User: An arginine borders a hydrophobic patch on the strands of my target, the Peptidase M23 domain-containing protein from Duncaniella dubosii. How does the starting minibinder meet it?

Target: MASAKATTHKAASTDADALSGSFASNKGKLLFPVNGKYKIVRPFGRQPHPTLRHVETDNSGIDIEVAPGSTARSIFAGTVSAIFKQDGFNSIVMIRHGRYISIYAGLGSVSVRSGDYVKAGHTLGIIHSDPDDSDRTILHFEIRNERQKLNPSQWVR

Starting binder: QFLDYEEAFEELIEILIEIMIEARGSESPEDTMKAIKKAIKKFRRKYRRKRKKKGGKGGEEEEEEEEEEEEEEE

Predicted complex (target, then binder):
Amino acid sequence: MASAKATTHKAASTDADALSGSFASNKGKLLFPVNGKYKIVRPFGRQPHPTLRHVETDNSGIDIEVAPGSTARSIFAGTVSAIFKQDGFNSIVMIRHGRYISIYAGLGSVSVRSGDYVKAGHTLGIIHSDPDDSDRTILHFEIRNERQKLNPSQWVR
Amino acid sequence: QFLDYEEAFEELIEILIEIMIEARGSESPEDTMKAIKKAIKKFRRKYRRKRKKKGGKGGEEEEEEEEEEEEEEE
Repeated sequence: MASAKATTHKAASTDADALSGSFASNKGKLLFPVNGKYKIVRPFGRQPHPTLRHVETDNSGIDIEVAPGSTARSIFAGTVSAIFKQDGFNSIVMIRHGRYISIYAGLGSVSVRSGDYVKAGHTLGIIHSDPDDSDRTILHFEIRNERQKLNPSQWVR
Repeated sequence: QFLDYEEAFEELIEILIEIMIEARGSESPEDTMKAIKKAIKKFRRKYRRKRKKKGGKGGEEEEEEEEEEEEEEE
């Protein structure tokens, strides 16, 4: 069965392509990255700064405000490819879905490990609540197609 | 490190995305994870504020050699 190695390598590449296609087929239907009530407090792209009249912000994703204690969850099946954790910083989890990558920043704790396979809805961690800002609890969420930034509001339901 | 969260995170995300793109469809998940961990460690050193970097070098030549290193990495 000498072809088993070649088949395995080819199958792994084919699996990544299939996951990319499945992700793309679910545009607009992907699971939302938080449960419960939420507000989009900063949408994708360039927006007027909320307090400075002639200044714009350029959001690479969306910022989602939720109740304190809320969790972030994976929007689709994939593999946890990177976790940034450091005391004094909010944590970041990145999940790979073929060529697409979803990014969950602003976590106060993380409940997954690099290399984990997750399903849609798998809890990733608890979103940080800022005690210096009335416990405001905001998830920063991005979707990328390789290097291209995508508007998450066009992708999640 | 409250002030640099958004810009610092964007830089980290870009670095990690490049590693993930390079590893697409390839071979050793362990090697990819090592590369990601190495990049995160380098990023942590860069953003620890010059305090640690300041380990006593002369604080006079902050032209560009002070903390510009991100390229001599192999």

Advisor: The structures and binding outcomes here are all computed predictions, not measurements. That arginine, target R144, forms salt bridges with binder E10 and E14. The binder's first helix lays hydrophobic side chains across target F84, F89, M94 and I101, while its second covers target A82 and F84. Each variant is built on and compared with the incumbent, the best design so far. Residues are the binder's unless marked as the target's.

User: What do M20Y and R24H do?

Advisor: They are predicted to be very damaging. M20 rests against target S81, M94 and I101, and loop residue R24 pairs with target E146. The variant has no reliable pose, so crowding by tyrosine is only a possibility.

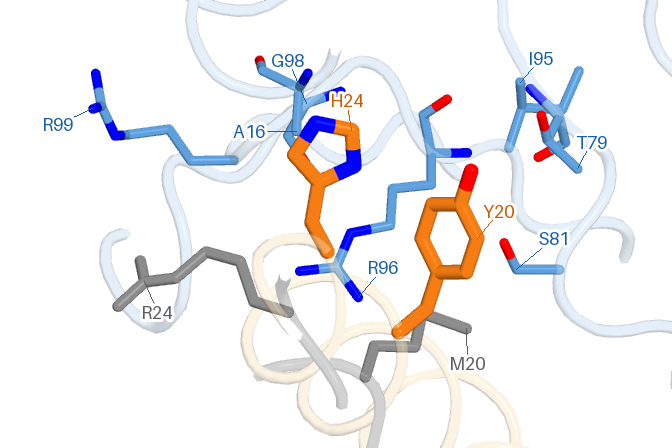
M20Y and R24H overlaid on the earlier pose near target S81, R96 and R99, with old side chains gray, new ones orange and target residues blue. Here and below, any dashes link polar atoms that lie close in one sampled model; the text goes by what most predictions agree on, which may be fewer bonds.

User: And E14R with I17V?

Advisor: This variant ranks far lower. On the first helix, E14 pairs with target R144 and I17 contacts target I101 and R144. The new placement is uncertain, but charge repulsion and reduced packing are plausible causes.

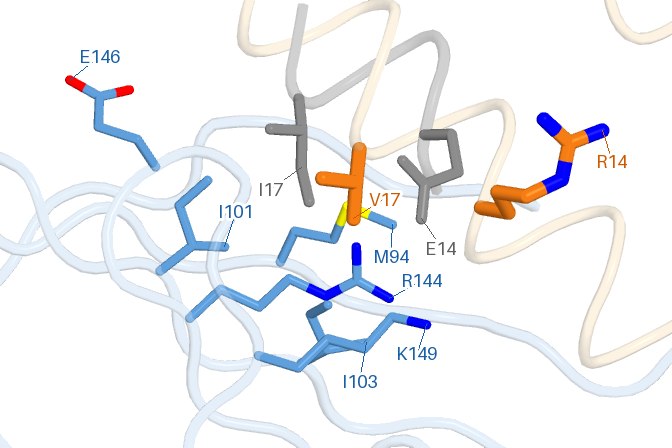
I17V and E14R near target I101, R144 and K149.

User: What about Y5W and I21W?

Advisor: The modelled interaction gets weaker. W5 loses tyrosine's contact with target F89, while W21 keeps isoleucine's partners, target E146 and R147. E10 also loses its salt bridges, which may contribute.

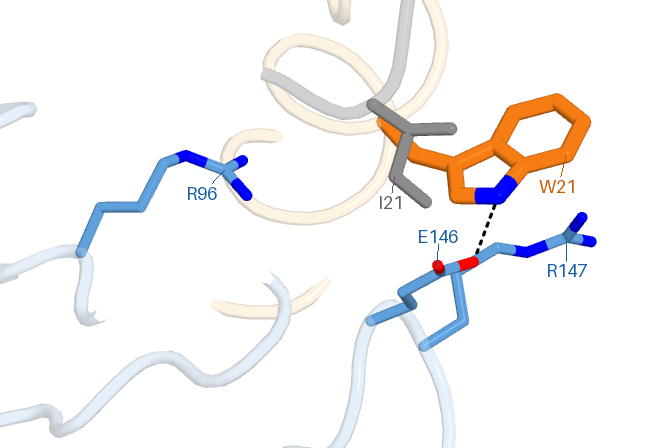
I21W beside target R96, E146 and R147.

User: How do I17Y and M33T fare?

Advisor: They are predicted to weaken binding greatly. Y17 adds contacts with target M94, I103 and E146, while T33, on the second helix, loses a faint touch on target S114. The binder shifts and E6 separates from target R42, suggesting the ring fits only at a cost elsewhere.

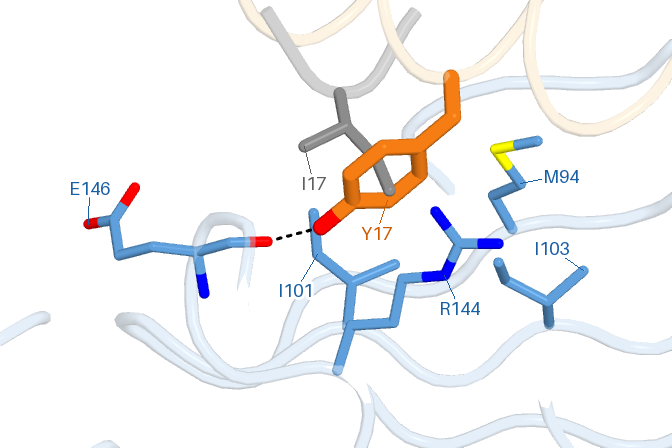
I17Y among target M94, I101, I103, R144 and E146.

User: E10D with R44D?

Advisor: The pair ranks lower. The shorter D10 loses bonds to target S60, R144 and K149 yet stays near the negative target E142. On the second helix, D44 still touches target Q86 but lacks arginine's hydrogen bond to the backbone of target K85.

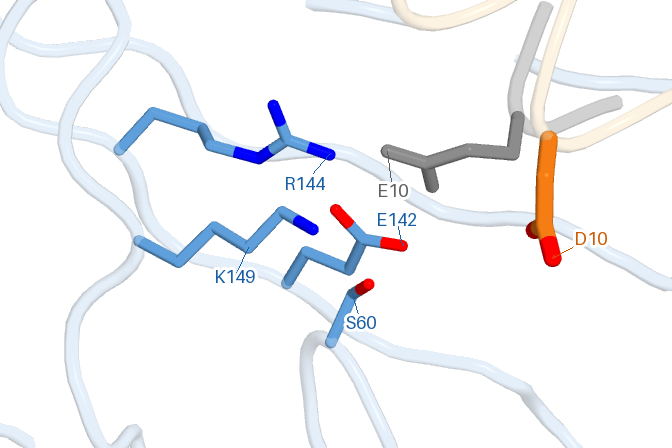
E10D near target S60, E142, R144 and K149.

User: What happens with E18K and F43L?

Advisor: They are predicted to diminish binding sharply. E18 forms a salt bridge with target R147, and F43 leans on target F84. No dependable pose emerges; charge reversal, loss of the ring or both could be responsible.

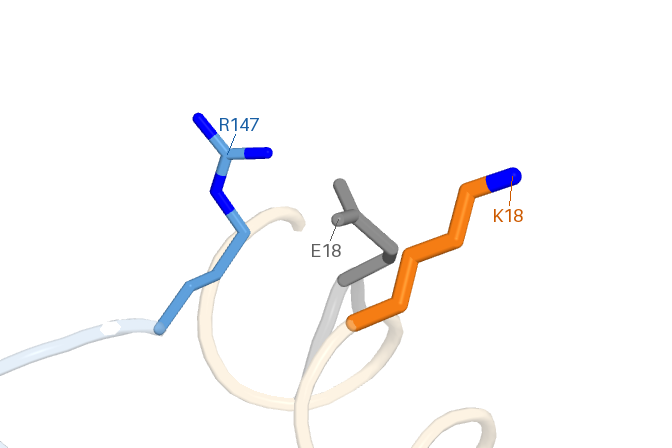
E18K beside target R147.

User: And E14K with R44K?

Advisor: These substitutions are predicted to be damaging. K14 loses the salt bridge to target R144, whereas K44 preserves the backbone hydrogen bond to target K85. That points toward position 14 without isolating it.

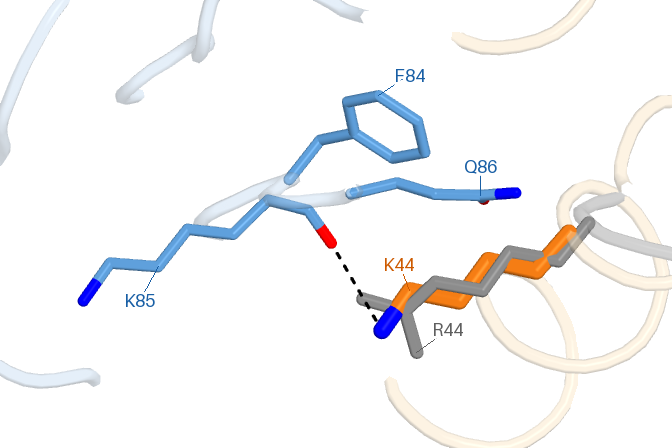
R44K near target F84, K85 and Q86.

User: What about E10K and I17Q?

Advisor: The modelled interaction gets much weaker. E10's acidic group is gone, and a polar amide replaces the isoleucine against target I101. Burying an amide may be costly, but there is no trustworthy pose to check.

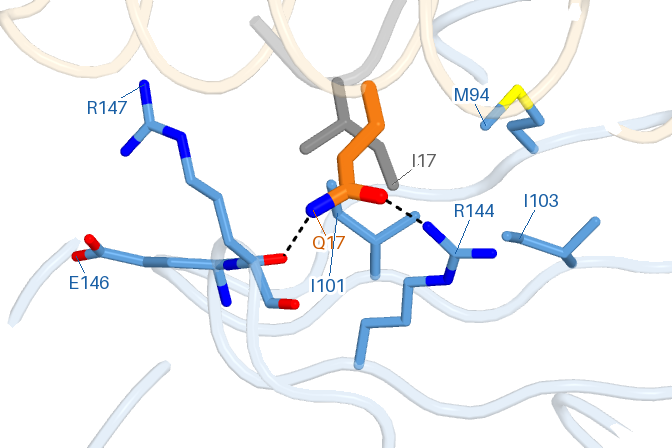
I17Q near target M94, I101, I103 and R144.

User: How about E18Y and R24Y?

Advisor: This variant ranks lower. Y18 still lies against target R147, and Y24 finds hydrogen bonds to target D17 and S20 as the pose shifts. Both positions give up salt bridges, which the new contacts apparently fail to repay.

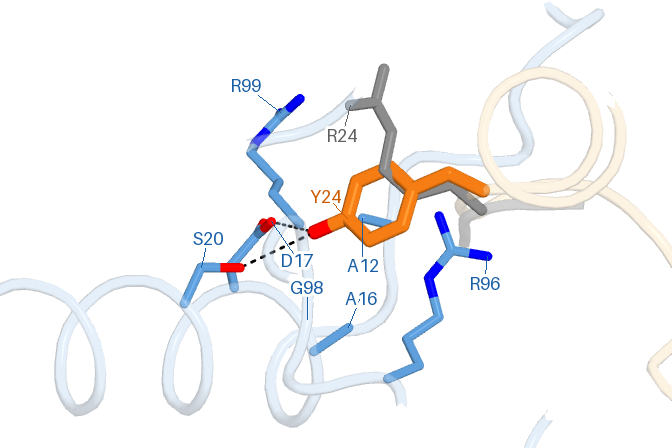
R24Y among target D17, S20, R96 and R99.

User: E6L with I17T?

Advisor: They are predicted to weaken binding substantially. L6 cannot form glutamate's salt bridge with target R42, and the smaller, more polar T17 only grazes target I101 and R144, where isoleucine packs.

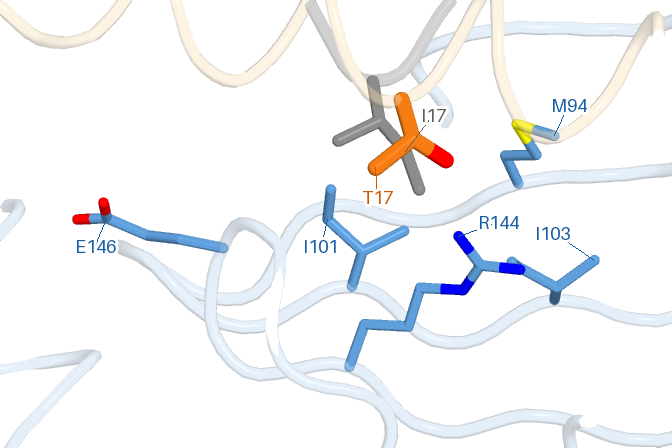
I17T near target I101, I103, R144 and E146.

User: What do L16M and I21W do?

Advisor: The variant ranks far lower. M16 reaches beyond target M94 to A82 and F84, and W21 adds target R96, R99 and I101. However, the binder moves, and F9 and F43 leave target F84. The longer side chains may displace the helices.

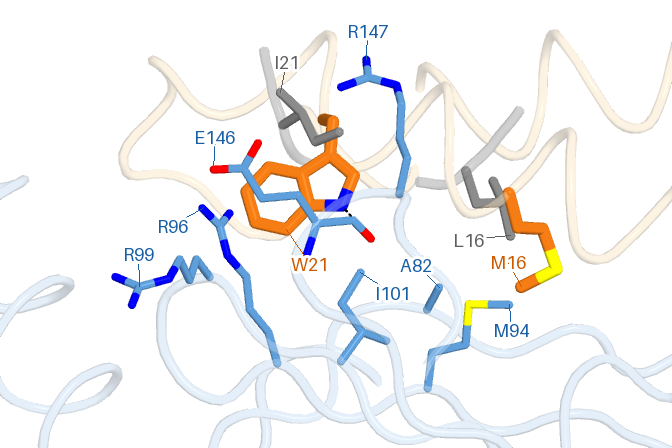
I21W and L16M near target A82, M94, R96 and E146.

User: And E14D with P29E?

Advisor: These are predicted to boost binding, and the variant becomes the incumbent. D14 retains the salt bridge to target R144, while E29 brushes target T79 where proline has no stable contact. The pose shifts, bringing Y5 onto target D87 and G88 and taking F9 and F43 off target F84. A shorter acid or a second helix freed of proline might favor this seating.

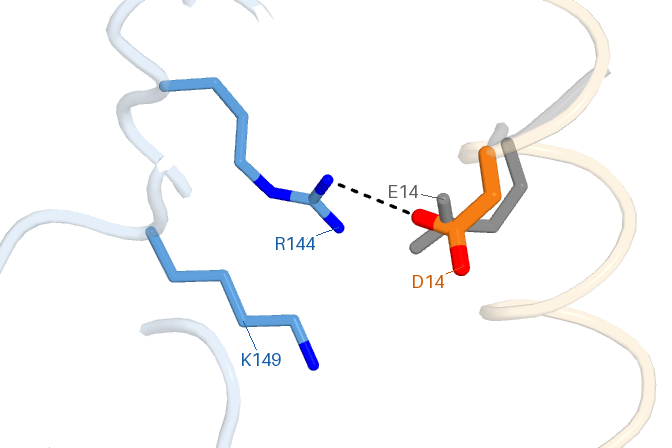
E14D beside target R144 and K149.

User: What about E29V and E73L?

Advisor: The modelled interaction gets much weaker. V29 loses the light touch on target T79, and position 73, in the tail, has no stable contact either way. Y5 leaves target D87 and G88 as the binder shifts, but the local contacts hardly explain so large a drop.

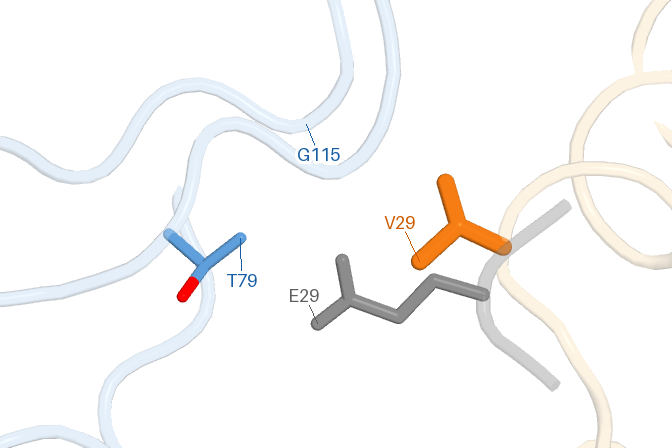
E29V near target T79 and G115.

User: How do I21V and M33I fare?

Advisor: They are predicted to diminish binding. V21 keeps target E146 and R147, while I33 keeps target S114 but loses G115. Y5 again leaves target D87 and G88, so methionine's reach may help hold the pose.

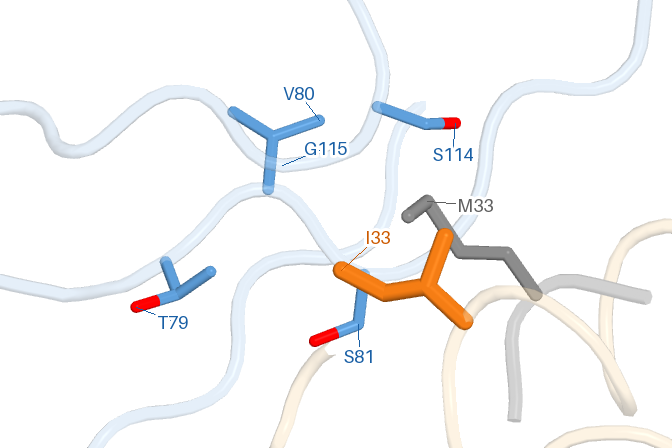
M33I near target S81, S114 and G115.

User: L16V with I40V?

Advisor: This pair is predicted to be advantageous and joins the incumbent. V16 still meets target F84 and M94, and V40 still meets target F84. Meanwhile L12, I13 and I17 gain contacts with target Q86, F84 and M94, respectively. Smaller hydrophobic side chains may let their neighbors settle closer to the strands.

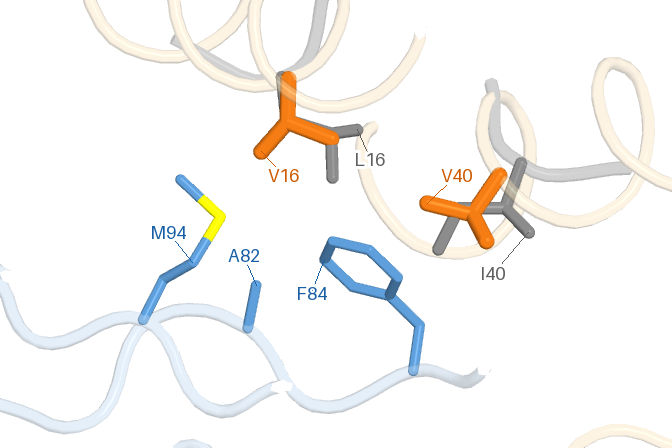
L16V and I40V against target A82, F84 and M94.

User: And I21V with K52R?

Advisor: They are predicted to be tolerated, leaving the incumbent in place. V21 retains target E146 and R147, and neither side chain at 52 engages the target steadily. This hints that M33I drives the earlier loss, although the background differs.

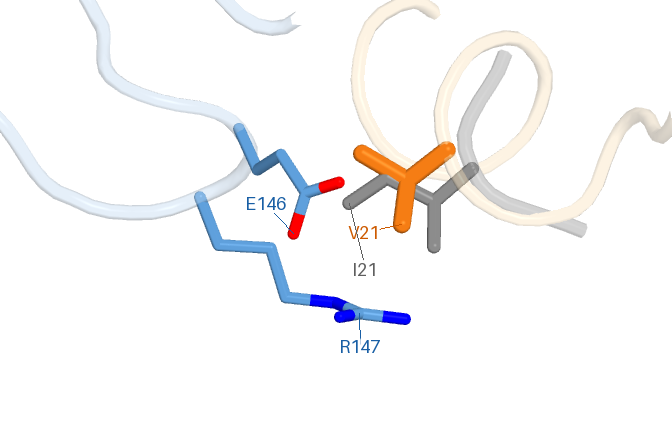
I21V beside target E146 and R147.

User: What about Y5K and E10R?

Advisor: The variant ranks about level, so the incumbent stays. K5 trades packing on target G88 and F89 for a salt bridge with target D87. R10 loses glutamate's bonds to target S60 and R144, but also its unfavorable closeness to target E142. Gains and losses may cancel.

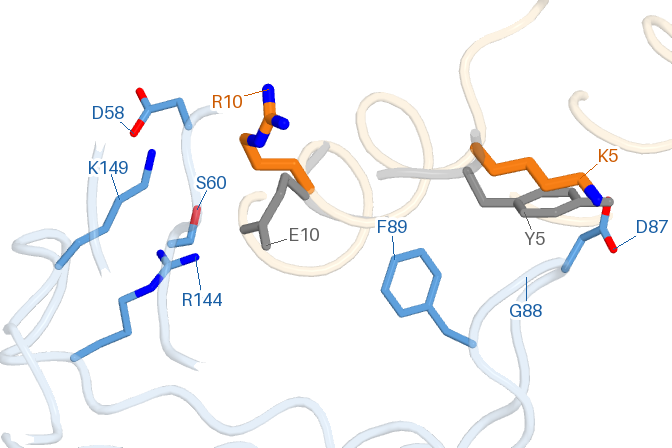
Y5K and E10R near target S60, D87, F89 and R144.

User: Which design is best overall?

Advisor: The one carrying E14D, L16V, P29E and I40V, which ranks far higher than the start and has a confidently predicted interface.

Final binder: QFLDYEEAFEELIDIVIEIMIEARGSESEEDTMKAIKKAVKKFRRKYRRKRKKKGGKGGEEEEEEEEEEEEEEE

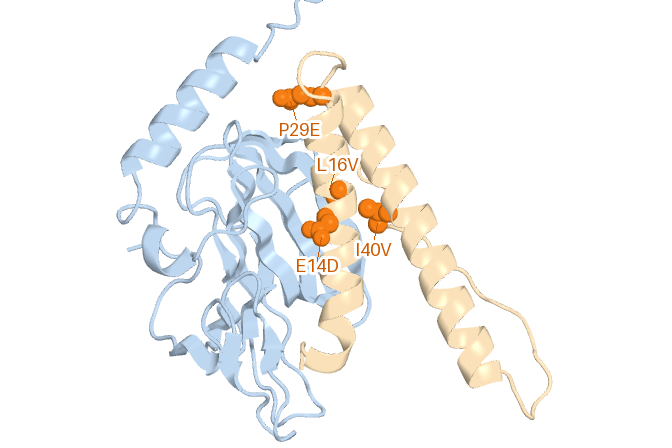
The final complex, with the target pale blue, the binder pale orange and side chains that differ from the start as orange spheres.

User: What does this target want from a binder?

Advisor: The predictions favor a hydrophobic helical face edged with acids. Aromatic F2, Y5 and F9 surround target F89, while I13, V16, I17, M20 and V40 cover the patch formed by target F84, M94 and I101. Compact valines suit 16 and 40 together. Isoleucine appears best at 17, where every variant with a smaller, polar or aromatic replacement ranks far lower.

Acidic E6, D14 and E18 meet target R42, R144 and R147, and R24 pairs with target E146. Position 10 is less clear, since arginine is tolerated there alongside Y5K.

The predictions disfavor positive charge at 14 or 18, bulky rings at 17, 20 or 21, and trading salt bridges for extra packing. Because all substitutions come in pairs, each preference for a single position remains an inference.